# Mutating a nanobody against a DUF3168 protein

The surface this nanobody covers on its target, a DUF3168 domain-containing protein from Desulfovibrionaceae, is a patch of strands bearing leucine and aromatic side chains, bordered by loops and the two ends of the chain.

Target sequence: MLTLASAVDFETALLRTLREDAGLSALVGNKVFPLAIPAGNYLPCVTFQRLGGRPANTLAGPSGLEEIDLLIDAWARDYHEAKAVAKAVRAAMPPSGPWFSAHLIEDQDLYEDGTNYFRVNMEFKVWFLETE

Starting nanobody: QVQLVESGGGLVQAGGSLRLSCAASGSISNLFAMGWYRQAPGKQRELVAAIFAGGGTRYADSVKGRFTISRDNAKNTVYLQMNSLKPGDTAVYYCNLILVGATTYSLYWGQGTQVTVSS

The two are predicted to dock like this:
């Protein structure tokens, strides 16, 4: 049985998880973007940012286990819509999934004065097992 | 605490097959993955294959298409089916179990089982 080569990095696994989740895709479609919202009318949407990561090494060498700090933002033009998107993100992010484990560490509700967008910022701790 | 017991290693000719088994016992909660690593003399231990609690699998490029990892959840046992073995697959193979919480992790290792592939 062959495995999918495209699932070898975390960003690919994350995008697949978020875009294929029925609850989240019902709210944002495929509008999950790295770092920033593209120019144009894309709300509501989700953005993500890998803040950093640390390998979990053993005395015998690398284990392949990586501890990732991940930021996910839910964006909308309405406060309650942003909260609904954030709730769907939390439901889509698995504590025990097929590619990674994710745990919400902190969140906060924000308002972006320059754009009048509502934003729910979520920080996750993610465990991902790299190969090679 | 978690204990891992490996079996199934041995000597095999190139092109042959082996199946490794690893049975896990003890207190297992927050399972992230079970997997197989290998270490050849003078080399670092490397991840060979992993199976995640949610069912996904990952393989090192050097073994894709030849090795298959599977799990029997009822027995907390993971298997590595190794086909088309090459002399370069010679190594000590270690079973590994990874538990993760929100901010913590634990890594458990088996004792290792020797796989020797003769040309």
């Amino acid at each position: 049985m062959l495995t999918l080569a495209s699932a070898v990095d975390f960003e690919t696994a994350l995008l697949r998880t978020l875009r294929e989740d029925a609850g989240l895709s019902a709210l944002v479609g495929n509008k999950v973007f790295p770092l920033a919202i593209p120019a144009g009318n894309y709300l509501p949407c989700v953005t993500f940012q890998r803040l950093g990561g640390r390998p979990a090494n053993t005395l015998a060498g690398p284990s392949g286990l990586e501890e990732i700090d991940l930021l996910i933002d839910a964006w909308a033009r309405d406060y309650h819509e942003a909260k609904a998107v954030a709730k769907a993100v939390r439901a889509a992010m698995p504590p025990s999934g097929p590619w990674f484990s994710a745990h919400l560490i902190e969140d906060q509700d924000l308002y972006e004065d320059g754009t009048n967008y509502f934003r729910v910022n979520m920080e996750f701790k993610v465990w991902f097992l790299e190969t090679e | 605490q978690v204990q891992l017991v490996e079996s199934g290693g041995g000597l095999v000719q190139a092109g042959g097959s082996l199946r490794l088994s690893c049975a896990a016992s003890g207190s297992i909660s927050n399972l992230f993955a079970m997997g197989w690593y290998r270490q050849a003399p003078g080399k670092q231990r490397e991840l060979v294959a992993a199976i995640f609690a949610g069912g996904g699998t990952r393989y090192a490029d050097s073994v894709k298409g030849r090795f298959t990892i599977s799990r029997d959840n009822a027995k907390n046992t993971v298997y590595l089916q190794m086909n088309s073995l090459k002399p370069g697959d010679t190594a000590v193979y270690y079973c590994n179990l990874i538990l993760v919480g929100a901010t913590t992790y634990s890594l458990y290792w088996g004792q290792g089982t020797q796989v020797t592939v003769s040309s």

All structures here are computed, and every effect on binding comes from a calculation rather than an experiment. Residues are numbered sequentially along each chain, not by an antibody scheme. Each design is compared with the parent, the best design up to that point.

At the start, the binder's Phe32 in CDR1 rests against target Leu65, Phe100, Ser101, Trp127 and Leu129. CDR3 lies over target Leu65, His103 and Trp127, while CDR2 reaches target Pro98, Leu129 and Thr131.

## CDR3 and the flanks of the interface

Judged against the parent, Gly101Glu confers no change in predicted binding. In CDR3, the glycine's backbone hydrogen-bonds to target His103 and Trp127. Glutamate keeps only the Trp127 bond, and its charge finds no partner. The site appears to tolerate a side chain, but the parent stays.

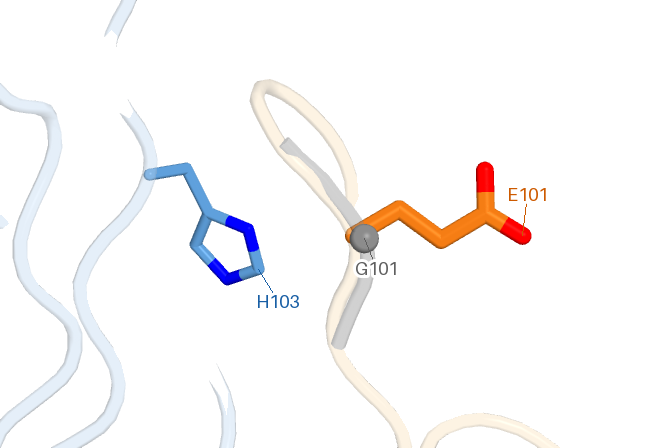
Binder Gly101Glu beside target His103, with the old residue in gray, the new side chain in orange and target residues in blue. Throughout, dashed lines are the polar contacts of just the one model drawn; only those that persist from model to model count as bonds in the text.

The bottom line on Tyr59Trp + Leu107Ile is improved predicted binding. In CDR2, Tyr59 lay against target Thr3, whereas tryptophan only grazes Leu4, Ser6 and Thr131. In CDR3, position 107 trades target Ser63 for Thr58 and Leu65, and binder Trp109 gains a hydrogen bond to that threonine. Meeting a leucine plausibly suits the nonpolar isoleucine, though neither mutation can be credited alone. Both enter the parent.

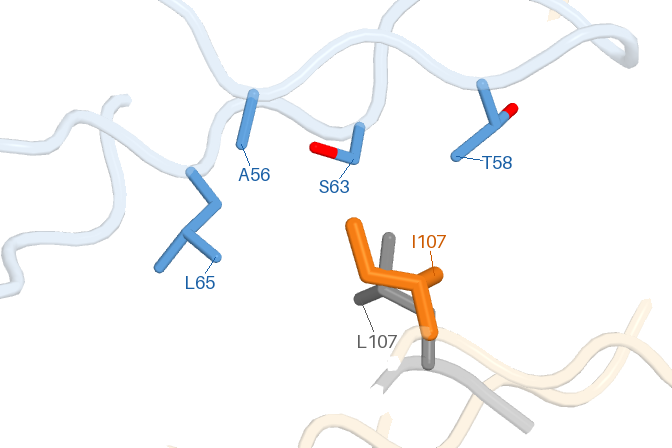
Binder Leu107Ile among target Ala56, Thr58, Ser63 and Leu65.

Ser29Phe + Phe52Ile makes modelled binding stronger. Position 29 in CDR1 has no lasting contact with the target as either residue. In CDR2, Phe52 touched target Pro98 and Leu129, and the smaller isoleucine keeps Leu129. These contacts do not explain the gain or show which mutation supplies it. Both are carried forward.

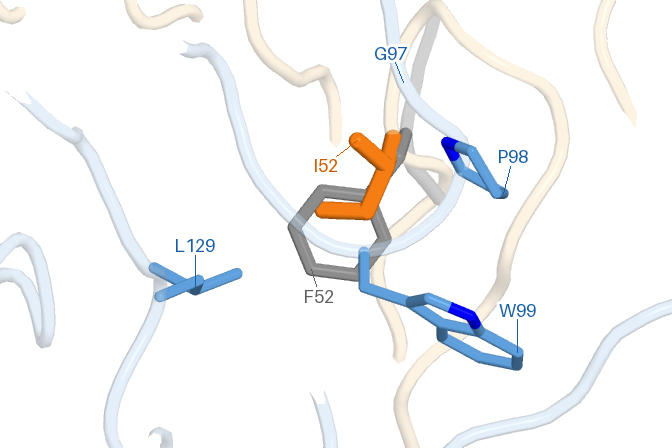
Binder Phe52Ile near target Gly97, Pro98, Trp99 and Leu129.

Predicted binding after Val100Thr is about the same. Both of these CDR3 side chains lean on target Trp127. Threonine has nearly the shape of valine, with a hydroxyl replacing a methyl, so shape may matter more here than being wholly nonpolar. The parent keeps valine.

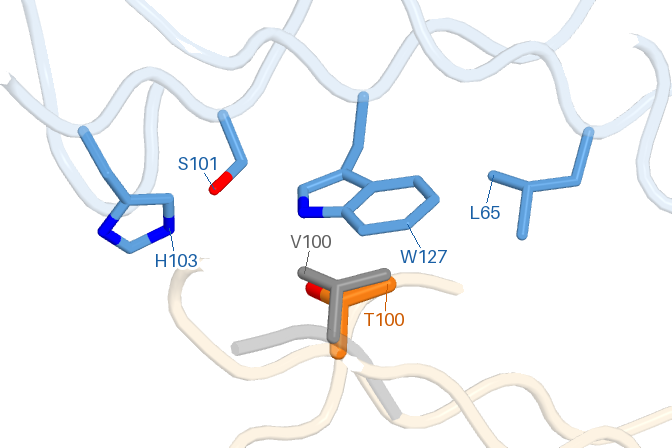
Binder Val100Thr with target Leu65, Ser101, His103 and Trp127.

## CDR2 and Phe32 along the target's Pro98 loop

Compared with the parent, Gly54Ala + Gly55Lys confers diminished predicted binding. Both CDR2 glycines only brush the target, around Pro98. Ala54 now presses on target Gly97 and Pro98, while Lys55 just skims Thr3 and Pro98. Glycine permits backbone angles that other residues resist, so strain in the turn may outweigh the added contact. The pair is dropped.

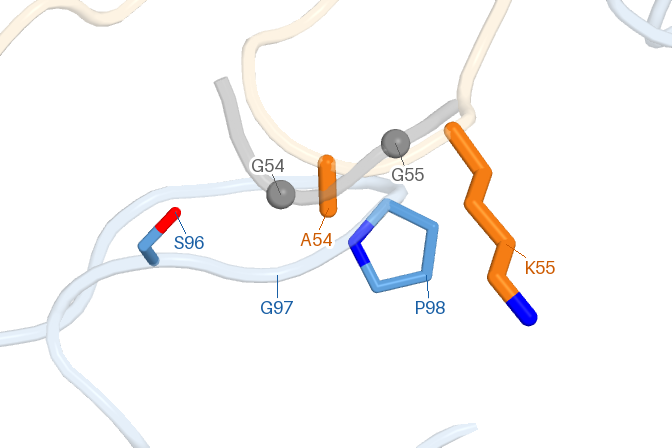
Binder Gly54Ala + Gly55Lys facing target Ser96, Gly97 and Pro98.

For Gly54Leu + Gly56Ala, the bottom line is poorer computed binding. Leu54 settles against target Ser96, Gly97 and Pro98, which glycine hardly reached. Ala56 touches target Pro98 and Trp99 but loses the backbone-to-backbone hydrogen bond that Gly56 made with Pro98. Binder Asp61 also comes near target Glu132, a like charge. Either effect could offset the extra packing, and the parent stands.

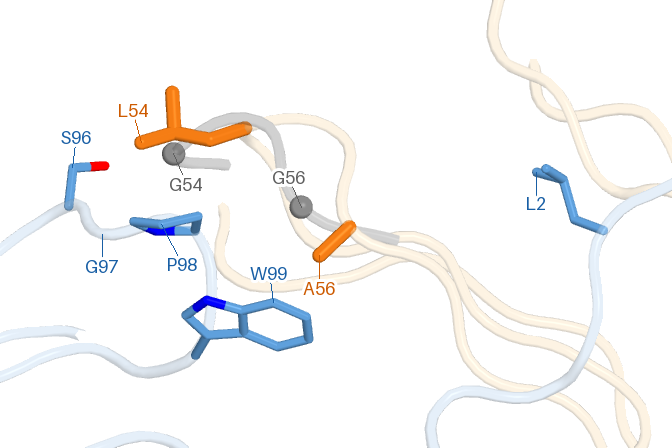
Binder Gly54Leu + Gly56Ala with target Leu2, Ser96, Gly97, Pro98 and Trp99.

Gly54Asn + Val100Glu makes predicted binding far weaker. The complex cannot be modelled with confidence, so there are no new contacts to read. Asparagine replaces a glycine beside the target's Pro98 loop, and glutamate puts a charge where valine met target Trp127. Burying a charge is usually costly, but the two effects cannot be separated. Neither mutation is kept.

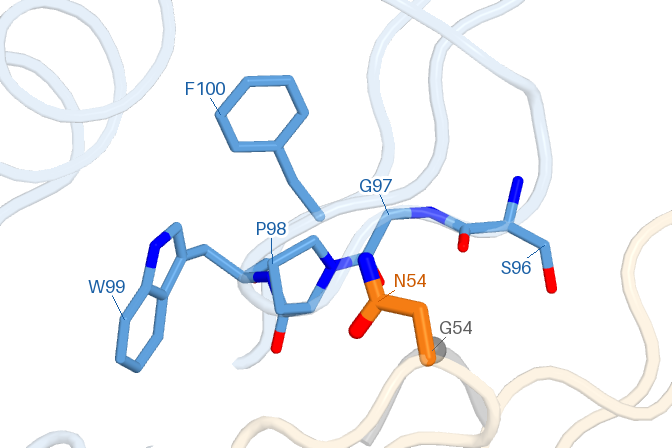
Binder Gly54Asn, laid onto the parent's pose, beside target Ser96, Gly97, Pro98, Trp99 and Phe100.

Modelled binding after Phe32Trp + Gly54Phe is far weaker. Trp32 retains most of phenylalanine's partners, adds target Ser96 and hydrogen-bonds to the backbone of target Gly97, but it leaves Trp127. Phe54 also rests on target Ser96. Elsewhere, binder Ile52 parts from target Leu129, binder Gly56 loses its bond to Pro98, and binder Ile107 loses a contact with target Ala56. Two larger rings may be pushing the surfaces out of register, and both are discarded.

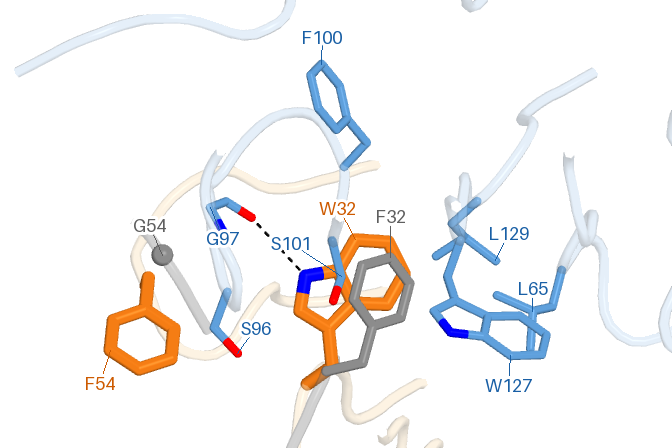
Binder Phe32Trp + Gly54Phe with target Leu65, Ser96, Gly97, Phe100, Ser101, Trp127 and Leu129.

Relative to the parent, Ile52Leu confers essentially no change in predicted binding. Moving the side chain's branch point shifts its contact from target Leu129 to Trp99. One hydrophobic partner seems to stand in for the other, and isoleucine remains.

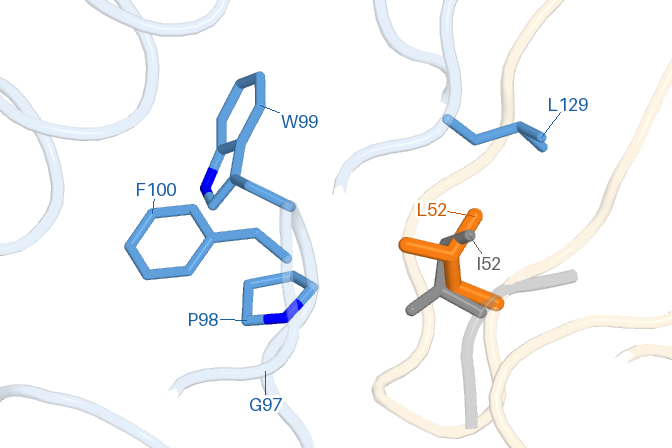
Binder Ile52Leu among target Gly97, Pro98, Trp99, Phe100 and Leu129.

The bottom line on Phe32Pro + Ile52Val is much poorer predicted binding, with no reliable model of the complex. Proline removes the ring that spanned the target's hydrophobic patch and restricts the CDR1 backbone. Valine shortens the side chain that reached target Leu129. Losing the ring is the likelier cause, although this design does not isolate it. The parent is unchanged.

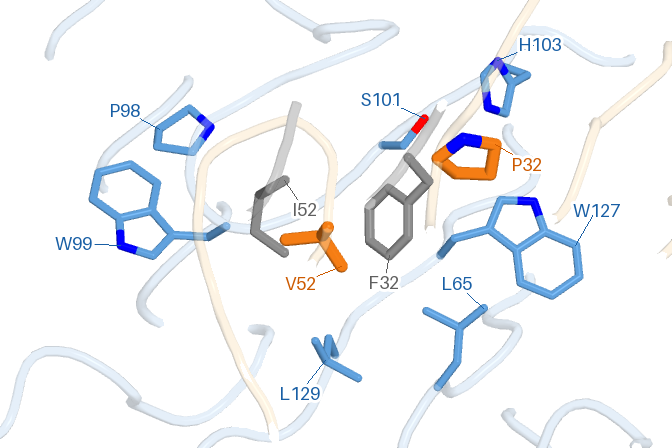
Binder Phe32Pro + Ile52Val with target Leu65, Pro98, Trp99, Ser101, His103, Trp127 and Leu129.

## CDR3 over the target's Leu65 and Trp127

Thr103Ser + Thr104Ala makes expected binding no different. These CDR3 threonines are peripheral: Thr103 grazes target Ile105 and Trp127, and Thr104 grazes Trp127. Serine makes no lasting contact, while alanine keeps the light touch. Binder Asp61 gains a hydrogen bond to target Ser6, and binder Ile107 loses target Ala56. Trimming here probably costs little because little was in contact, and the threonines stay.

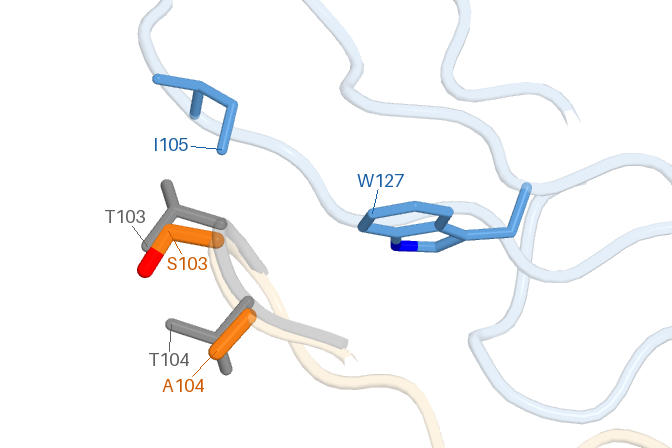
Binder Thr103Ser + Thr104Ala near target Ile105 and Trp127.

Predicted binding after Gly55Gln + Ile98Trp is far weaker. Gln55, like the glycine before it, scarcely meets target Pro98. At the base of CDR3, Trp98 keeps isoleucine's contact with target Leu65 and adds Leu129. However, binder Gly56 loses its backbone bond to target Pro98, and binder Ile107 slips off target Ala56. The bulky ring may prop the interface open, or glutamine may distort the CDR2 turn. Neither is retained.

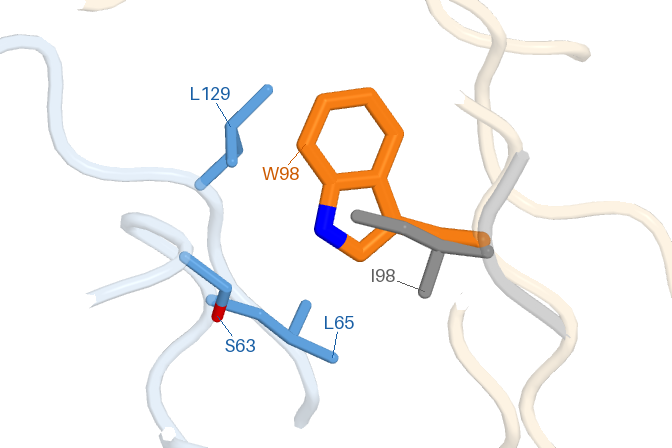
Binder Ile98Trp with target Ser63, Leu65 and Leu129.

Judged against the parent, Gly56Ala + Val100Gly confers greatly diminished computed binding. This time Ala56 preserves the backbone bond to target Pro98 and packs against that proline, so a broken bond cannot explain both alanine designs. Gly100 gives up valine's contact with target Trp127 and takes over the backbone bond to His103 from binder Gly101. Binder Arg58 gains contact with target Phe128. Uncovering Trp127 and loosening CDR3 are plausible costs, though alanine may contribute. The parent stands.

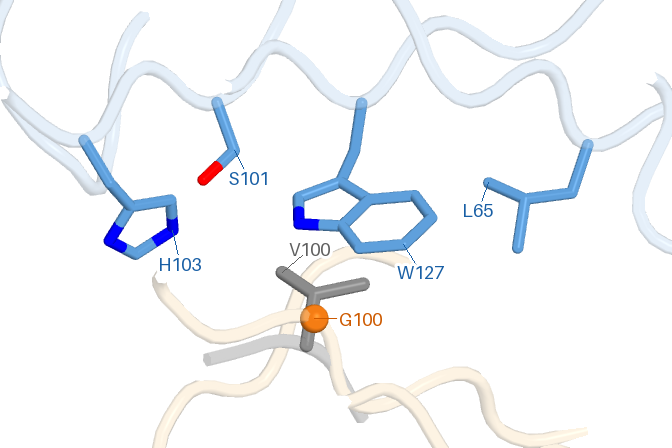
Binder Val100Gly beside target Leu65, Ser101, His103 and Trp127.

## CDR2 beside the ends of the target chain

For Arg58Ile + Trp59Ile, the bottom line is that predicted binding is about unaffected. Arg58 hydrogen-bonded to the backbone of target Leu129 and lay against Thr131, whereas isoleucine packs against both. Trp59, which touches target Ala5 in the current parent, gives way to a residue with no stable contact. Nonpolar packing may compensate for the lost bond, but the pair is not adopted.

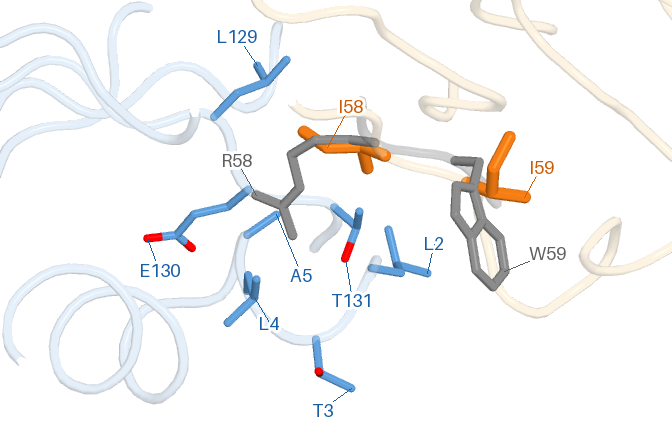
Binder Arg58Ile + Trp59Ile with target Leu2 to Ala5 and Leu129 to Thr131.

Thr57Ser makes modelled binding no different. Threonine lightly touches target Leu2, Thr3 and Leu4, and serine just as lightly touches Thr3, Ala5 and Ser6. The lost methyl apparently does little at this loose edge, and the parent keeps threonine.

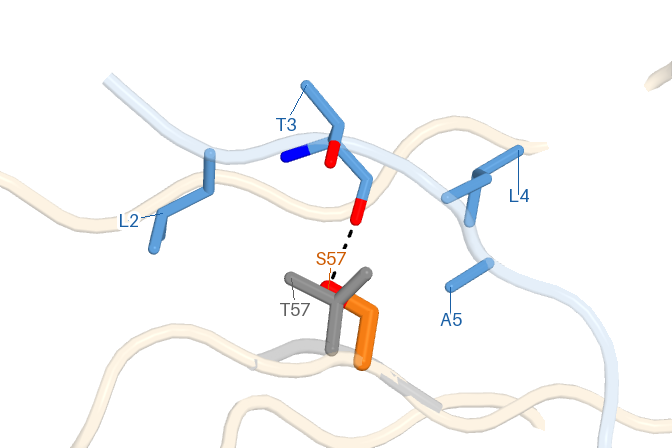
Binder Thr57Ser next to target Leu2, Thr3, Leu4 and Ala5.

## CDR3 at the target's His103

Predicted binding after Gly101Thr is stronger. Threonine keeps the backbone hydrogen bond to target Trp127 and loses the one to His103. Glutamate did the same in the starting nanobody without benefit, so the contacts do not explain the gain. A compact, branched side chain might steady the loop in a way that neither glycine nor glutamate does. The mutation joins the parent.

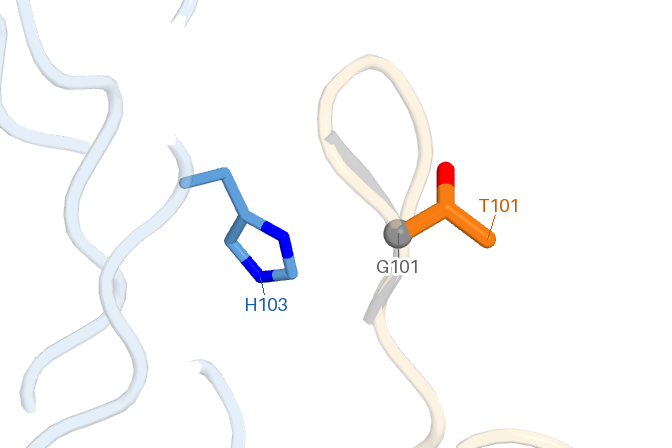
Binder Gly101Thr beside target His103.

## The assembled interface

The best design overall carries Ser29Phe + Phe52Ile + Tyr59Trp + Gly101Thr + Leu107Ile. It is predicted to bind far better than the starting nanobody, with moderate confidence in the modelled interface.

Final nanobody: QVQLVESGGGLVQAGGSLRLSCAASGSIFNLFAMGWYRQAPGKQRELVAAIIAGGGTRWADSVKGRFTISRDNAKNTVYLQMNSLKPGDTAVYYCNLILVTATTYSIYWGQGTQVTVSS

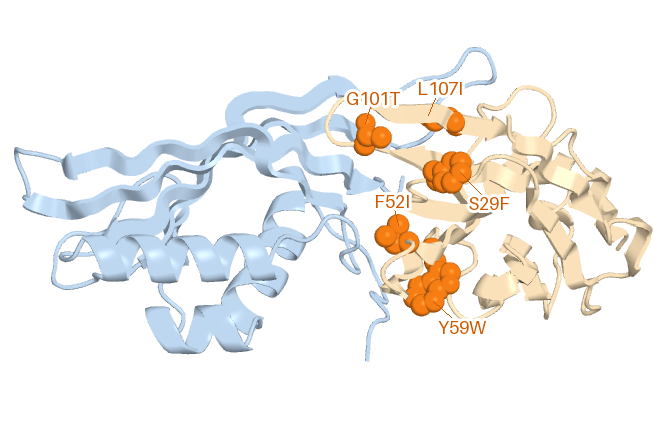
The whole final complex, with the target in pale blue, the binder in pale orange and side chains that differ from the start as orange spheres.

## What this target wants from a binder

The predictions favor close-fitting, mostly hydrophobic cover for target Leu65, Trp127 and Leu129. On the binder, that means phenylalanine at 32, isoleucine or leucine at 52, isoleucine at 98 and a small branched residue, valine or threonine, at 100. Binder Tyr105 and Ile107 complete the cover around target Leu65, while framework Tyr37 and Trp109 hydrogen-bond to target Ser63 and Thr58. Threonine is favored at binder position 101, where the backbone bonds to target Trp127. Binder positions 57 to 59, 103 and 104 appear more forgiving.

The predictions also favor keeping binder glycines 54 to 56 against the target's Pro98 loop. Every design replacing one fares worse, although each carries a second mutation. With the same caveat, they argue against tryptophan or proline at binder position 32, tryptophan at 98, and glutamate or glycine at 100. Extra contact from a larger side chain is not enough here, and it often comes with the loss of contacts the parent already has.